User: An isoleucine on a strand of the UPF0260 protein ECA2365, from Pectobacterium atrosepticum, sits amid the site this minibinder covers. How does the binder meet it?

Target: MTERPFWQQKTLSEMSDDEWESLCDGCGQCCLHKLIDEDTEEIYFTNVACNQLNIKSCQCRNYEKRFEYEPDCIKLTRENLLTFNWLPATCAYRLVHEREDLPQWHPLVCGTKTEMHRERISVRHIAVRESEVVDWQDHILNKPGWAR

Starting binder: NYYREIAERIVDEMEREMRRYFKVRMSERLKERLIRLFEEAMSEEDEEERREVIEELVKLLNRILERLMELMFENQ

Predicted starting complex, target first:
Amino acid sequence: MTERPFWQQKTLSEMSDDEWESLCDGCGQCCLHKLIDEDTEEIYFTNVACNQLNIKSCQCRNYEKRFEYEPDCIKLTRENLLTFNWLPATCAYRLVHEREDLPQWHPLVCGTKTEMHRERISVRHIAVRESEVVDWQDHILNKPGWAR
Amino acid sequence: NYYREIAERIVDEMEREMRRYFKVRMSERLKERLIRLFEEAMSEEDEEERREVIEELVKLLNRILERLMELMFENQ
Repeated sequence: MTERPFWQQKTLSEMSDDEWESLCDGCGQCCLHKLIDEDTEEIYFTNVACNQLNIKSCQCRNYEKRFEYEPDCIKLTRENLLTFNWLPATCAYRLVHEREDLPQWHPLVCGTKTEMHRERISVRHIAVRESEVVDWQDHILNKPGWAR
Repeated sequence: NYYREIAERIVDEMEREMRRYFKVRMSERLKERLIRLFEEAMSEEDEEERREVIEELVKLLNRILERLMELMFENQ
């Protein structure tokens, strides 16, 4: 009876704009800044989020005009997706590109974002705003699988 | 001073590009180290000391670039 969902049937390039936008789970992980530390010269992921991110909802406050307020904001497109290999392992754009299925907590699969938050996928429980940061080294994450 | 201001602008622009393409920032200590190296490279009058500063600067820049490239290609 039920046909396979669009993300199992279509490549990213075949999707409509509405289908493309629906793939984003709203986790907020790509809004987190990374840090190169002088002492180790390694890149660390942090819990510091872009100021435009609503920490509770994990949604951008001005999504349509986000580039006007955050010129450093990243716009994922079908054309530039491969240049962002640092996206989280749970990102639907990455999963579909690699021909993997969406996780059970994904809003398209379960109908709600509640499971994503309960599974600790979103930044809701850890993120702080960039303007609140005193010492960036205090915000380094020690969860290796989080952004990978 | 004049060379310090130029060095600060160079490092700020570098960080801006790193944020834009990688969402990576430099710690304040790393920024200060780069600023001092750029400033010394532009202002040091002794040729041998200037060459040593430039060599250290190039090595640091190469390590930063290497970390950024690893971020792009080592997504396992």

Reply: All structures and binding effects here are predictions, and none of these binders has been made or tested. That isoleucine is target I36. Binder residues 23 to 27 pair with its strand through backbone hydrogen bonds, while arginines on the binder's helices meet acidic target loops.

User: What does the first trial, R20N with R67N, do?

Reply: Predicted binding is about unchanged, so the start remains the running best. Position 20, in helix 1, only grazes the target either way. In helix 3, N67 loses the salt bridge to target E42 but keeps a hydrogen bond to the backbone of target E41.

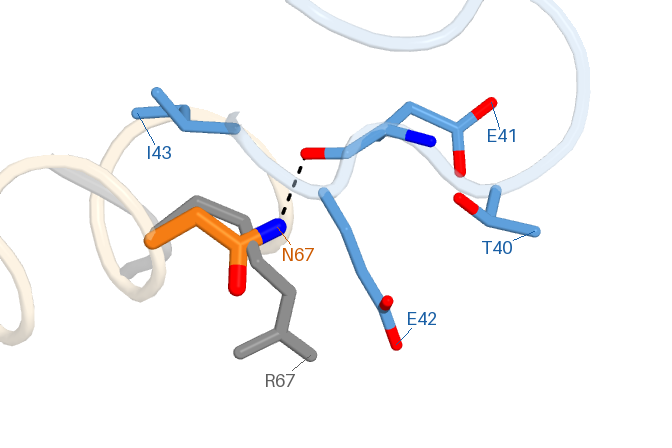
R67N is shown with the old side chain gray, the new one orange and target T40 to I43 blue. Only one of the repeated predictions is pictured each time, with dashes for its possible hydrogen bonds; only those that persist from model to model count as bonds in the text.

User: And F73Y, in the binder's tail?

Reply: The modelled interaction stays level, and F73 is kept. Phenylalanine has no steady contact here, and tyrosine merely brushes target N85.

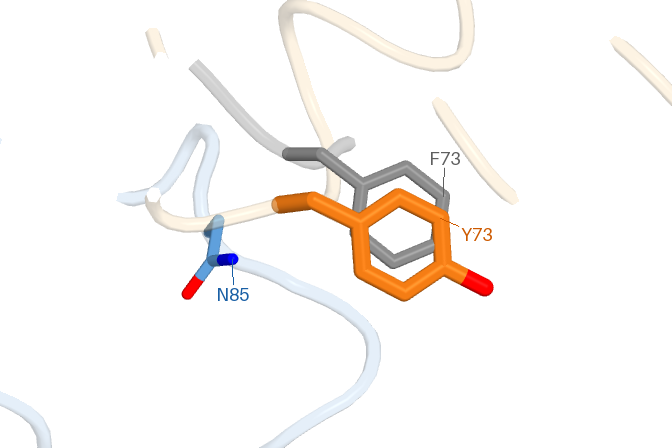
F73Y appears with target N85.

User: What about S27T, just past the binder's strand?

Reply: There is no clear predicted change, so it is not adopted. Threonine's extra methyl comes with packing against target L35 and D37, but the hydrogen bond to target E38's backbone goes.

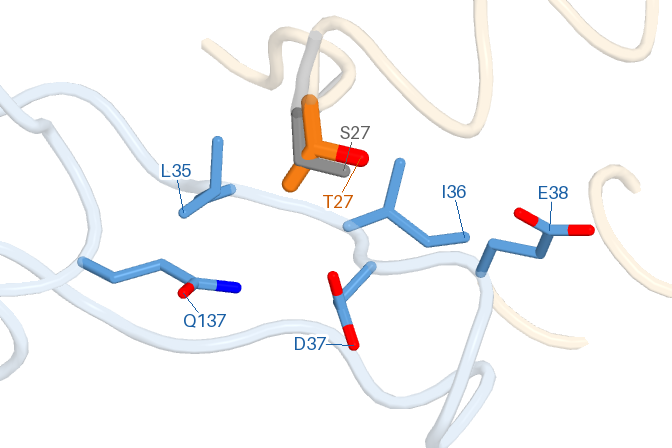
S27T is drawn with target L35 to E38.

User: Suppose S27T comes with R63M in helix 3?

Reply: Predicted binding is improved, making this the running best. T27 packs as before, and M63 rests against target E41 without arginine's salt bridge. Since S27T alone is neutral, the gain presumably comes from R63M or the combination.

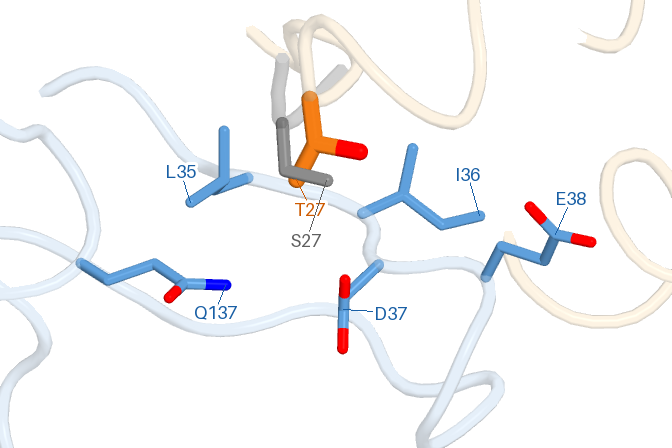
S27T, from this pair, appears with target L35 to E38.

User: Does E66R, also in helix 3, matter?

Reply: Predicted binding holds steady, and E66 stays. Glutamate makes no lasting contact and arginine hardly reaches target E41, probably too little for the charge reversal to count.

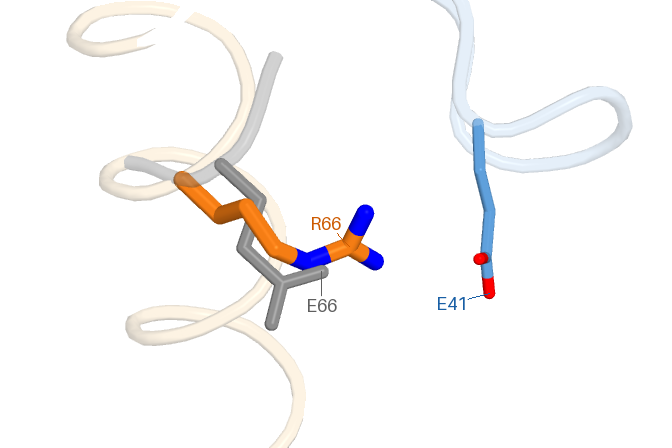
E66R is shown with target E41.

User: How about Y21L in helix 1 with R67A?

Reply: This design is predicted to bind more weakly and is dropped. L21 preserves the backbone hydrogen bond to target W86. A67 still touches target I43 but no longer reaches I36 or E41, a plausible cost, though neither substitution is isolated.

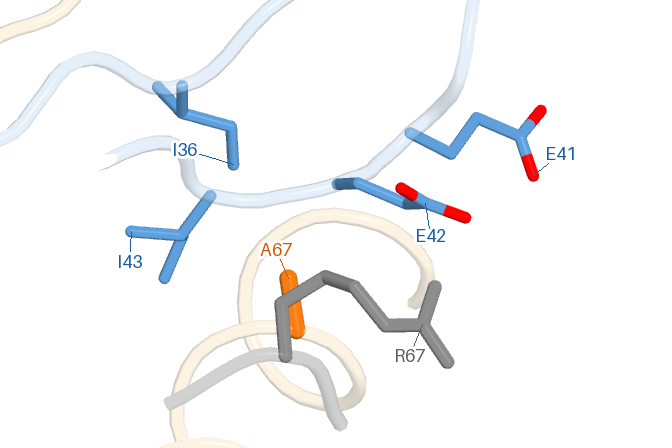
R67A appears with target I36, E41 and I43.

User: What follows from Q76D at the binder's C terminus?

Reply: A predicted loss, so Q76 remains. Glutamine skims target R94 and R148, whereas aspartate makes a backbone hydrogen bond to R94. The contacts do not explain the result.

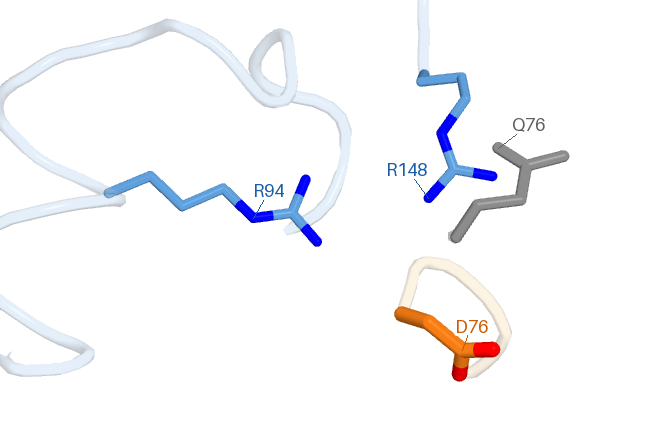
Q76D is drawn with target R94 and R148.

User: And M26Y, on the binder's strand?

Reply: The modelled interaction gets weaker, and M26 stays. Methionine lies against target I36, while tyrosine only grazes it and L35. A flexible chain may fit here better than a rigid ring.

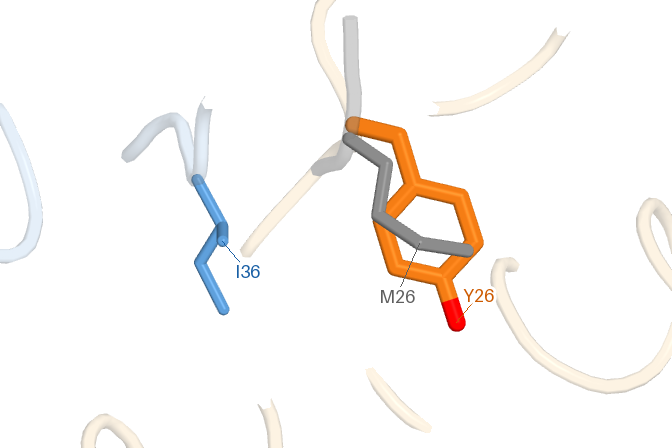
M26Y is shown with target I36.

User: What does K23G do, just before that strand?

Reply: It is predicted to bind more tightly and becomes the running best. Lysine's packing against target C31, H33, I74 and W86 disappears, but the backbone bond to target K34 survives. Binder R19 and R20 gain backbone bonds to target I74 and K75, and binder F22 meets target F84. Removing the side chain may let helix 1 settle closer.

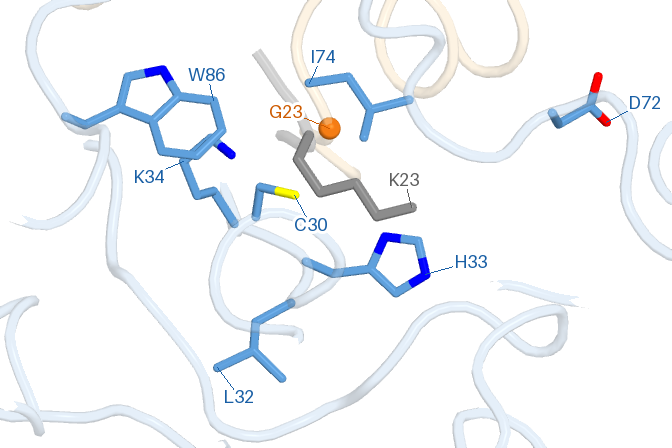
K23G appears with target H33, K34, I74 and W86.

User: What about R20K with M26F?

Reply: Predicted binding is greatly reduced, and both are discarded. K20 keeps the backbone bond to target K75 but brings its positive charge near that lysine. F26 still contacts target I36. Repulsion or the ring could be responsible, and this trial cannot separate them.

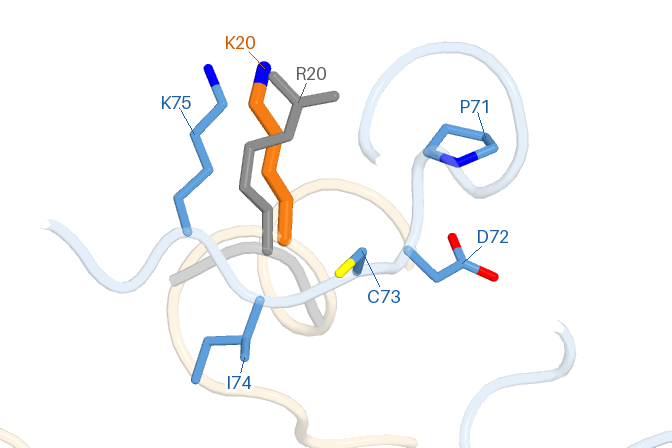
R20K is drawn with target P71 to K75.

User: And L30A, in helix 2?

Reply: It brings a predicted gain and joins the running best. Leucine touches target I36 and E38, while alanine touches D37 and E38. Target D37 also gains a hydrogen bond from binder T27 and a salt bridge from binder R29. The acidic loop may sit better, although other salt bridges are lost.

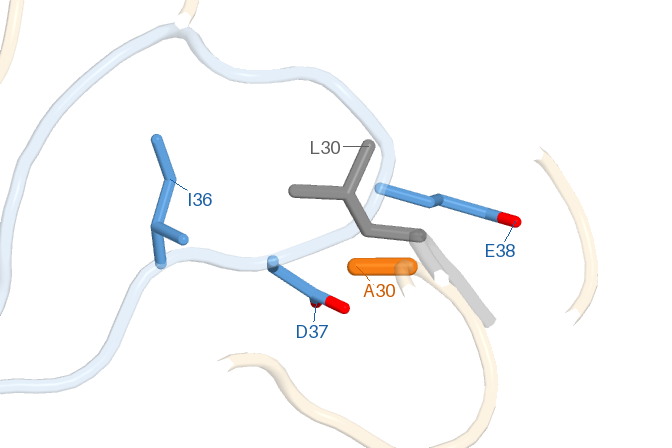
L30A is shown with target I36, D37 and E38.

User: How does the neighbouring R29N fare?

Reply: Predicted binding is essentially unchanged, so R29 stays. Asparagine still leans on target E38 without the salt bridge to D37, suggesting that bridge is dispensable.

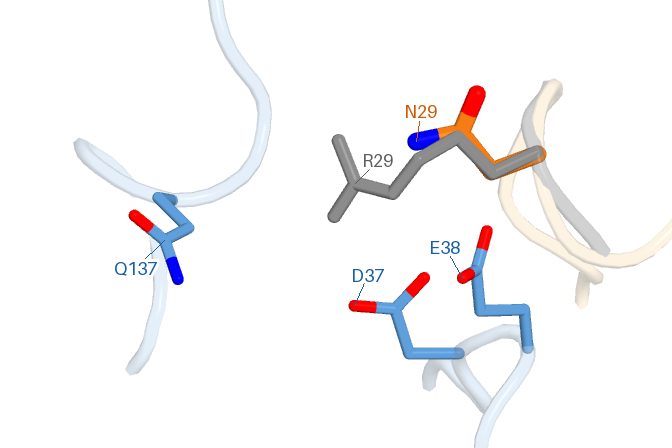
R29N appears with target D37 and E38.

User: What happens with R67M?

Reply: The modelled interaction gets much weaker, and R67 is retained. Methionine keeps the packing against target I36, E42 and I43 but cannot donate arginine's hydrogen bond to the backbone of target T40. A polar group seems valuable beside this loop, which fits asparagine being tolerated earlier.

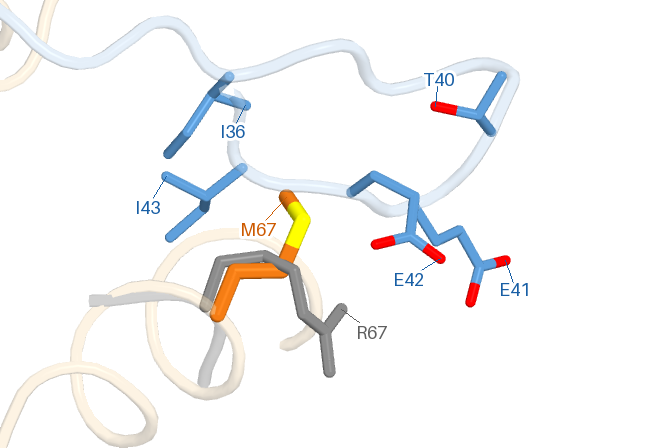
R67M is drawn with target I36 and T40 to I43.

User: And G23Q?

Reply: Predicted binding is reduced, so glycine stays. Glutamine adds packing against target C31, H33 and I74, plus a hydrogen bond to C31's backbone. Accommodating a side chain may cost more than those contacts return.

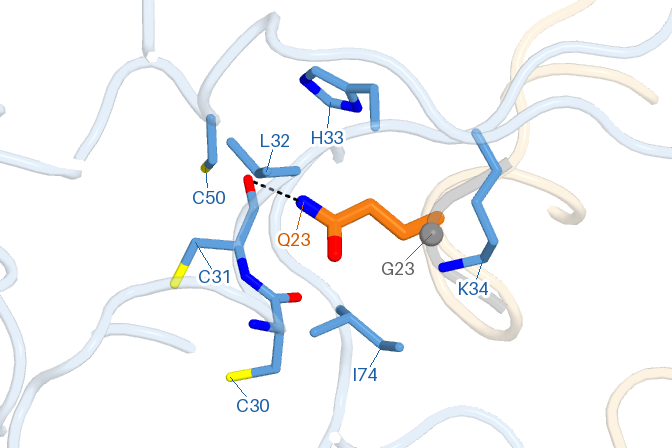
G23Q is shown with target C31, H33 and I74.

User: What does A30F do?

Reply: The modelled interaction is about as strong, and A30 remains. Phenylalanine adds contact with target I36, while binder T27 loses its hydrogen bonds to target I36 and D37. Small size alone therefore cannot explain alanine's advantage over leucine.

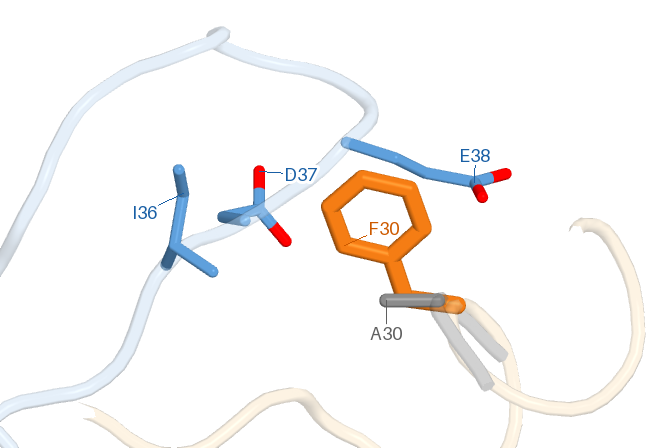
A30F appears with target I36, D37 and E38.

User: How about R20K together with G23K?

Reply: The predicted loss is large, and neither is kept. K23 again lies against target H33, W86 and their neighbours. K20 lacks the backbone bond to target K75, and binder F22 leaves target F84.

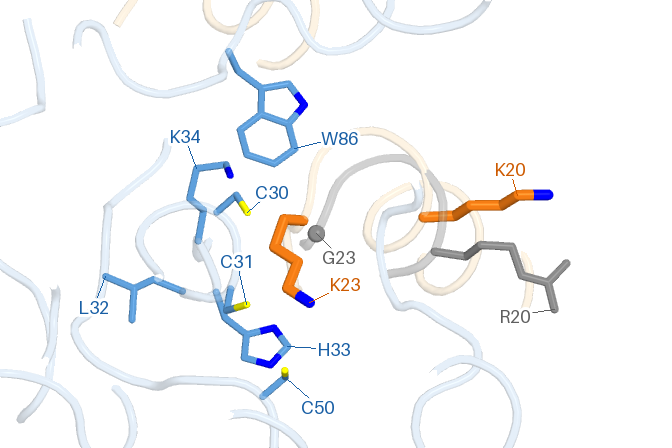
The G23K and R20K pair is shown with target C31, H33, K34 and W86.

User: And R19H in helix 1 with L68Y in helix 3?

Reply: This pair is predicted to bind far more weakly and is set aside. Beforehand, R19 forms a salt bridge with target D72, and L68 just brushes target I43. The variant cannot be placed reliably on the target, so its contacts are unknown and neither substitution can be singled out.

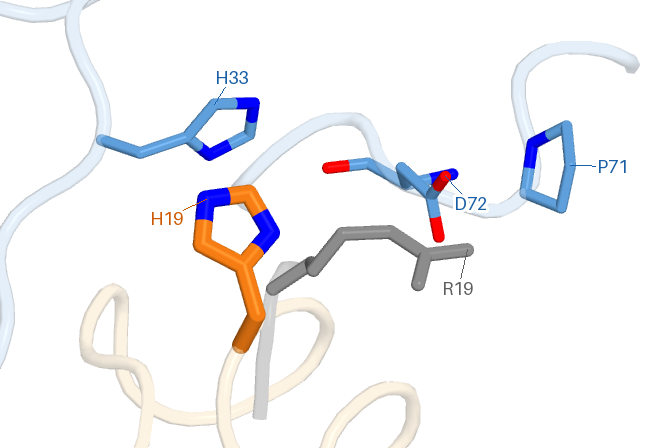
R19H is drawn with target H33, P71 and D72.

User: What does G23K do alone?

Reply: Predicted binding is reduced, and G23 stays. Lysine contacts target C31, H33 and W86, while binder R20 loses its bond to target K75 and binder F22 loses target F84. The drop is smaller than with R20K included, suggesting that R20K adds a cost in that pair.

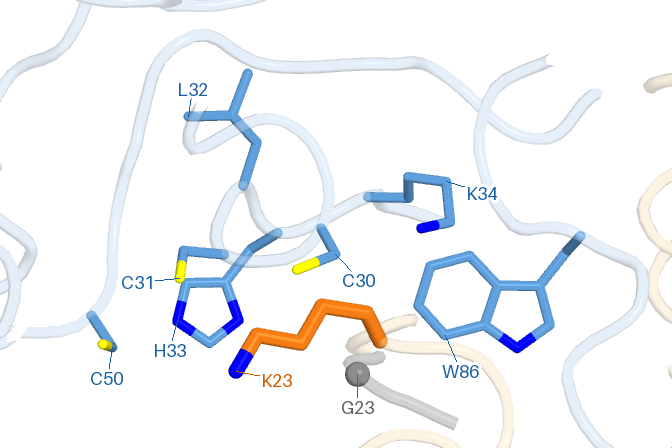
G23K appears with target C31, H33, K34 and W86.

User: Which design is best overall?

Reply: The one carrying K23G, S27T, L30A and R63M, whose predicted binding is greatly improved over the start.

Final binder: NYYREIAERIVDEMEREMRRYFGVRMTERAKERLIRLFEEAMSEEDEEERREVIEELVKLLNMILERLMELMFENQ

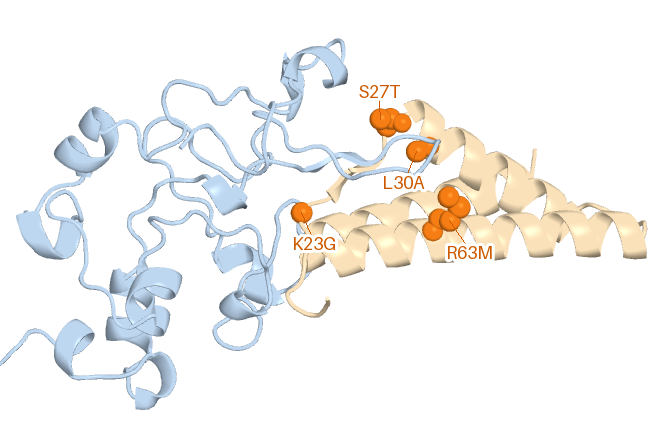
The final complex shows the target in pale blue and the binder in pale orange, with changed side chains as orange spheres.

User: What does this target want from a binder?

Reply: The predictions favor backbone pairing between binder residues 23 to 27 and target K34 and I36, with hydrophobic V24 and M26 covering I36. They prefer glycine at binder position 23 and a hydrogen-bonding side chain such as arginine at 67, beside the target's acidic loop. Threonine at 27 with methionine at 63 is favored, as is alanine at 30, where phenylalanine does about as well.

Around that core, binder R19 and R25 form salt bridges with target D72 and E130, and the binder's tail lies along target T83 to W86, though no trial isolates the worth of those contacts. The predictions argue against lysine or glutamine at 23, tyrosine at 26, methionine at 67, aspartate at 76 and probably lysine at 20.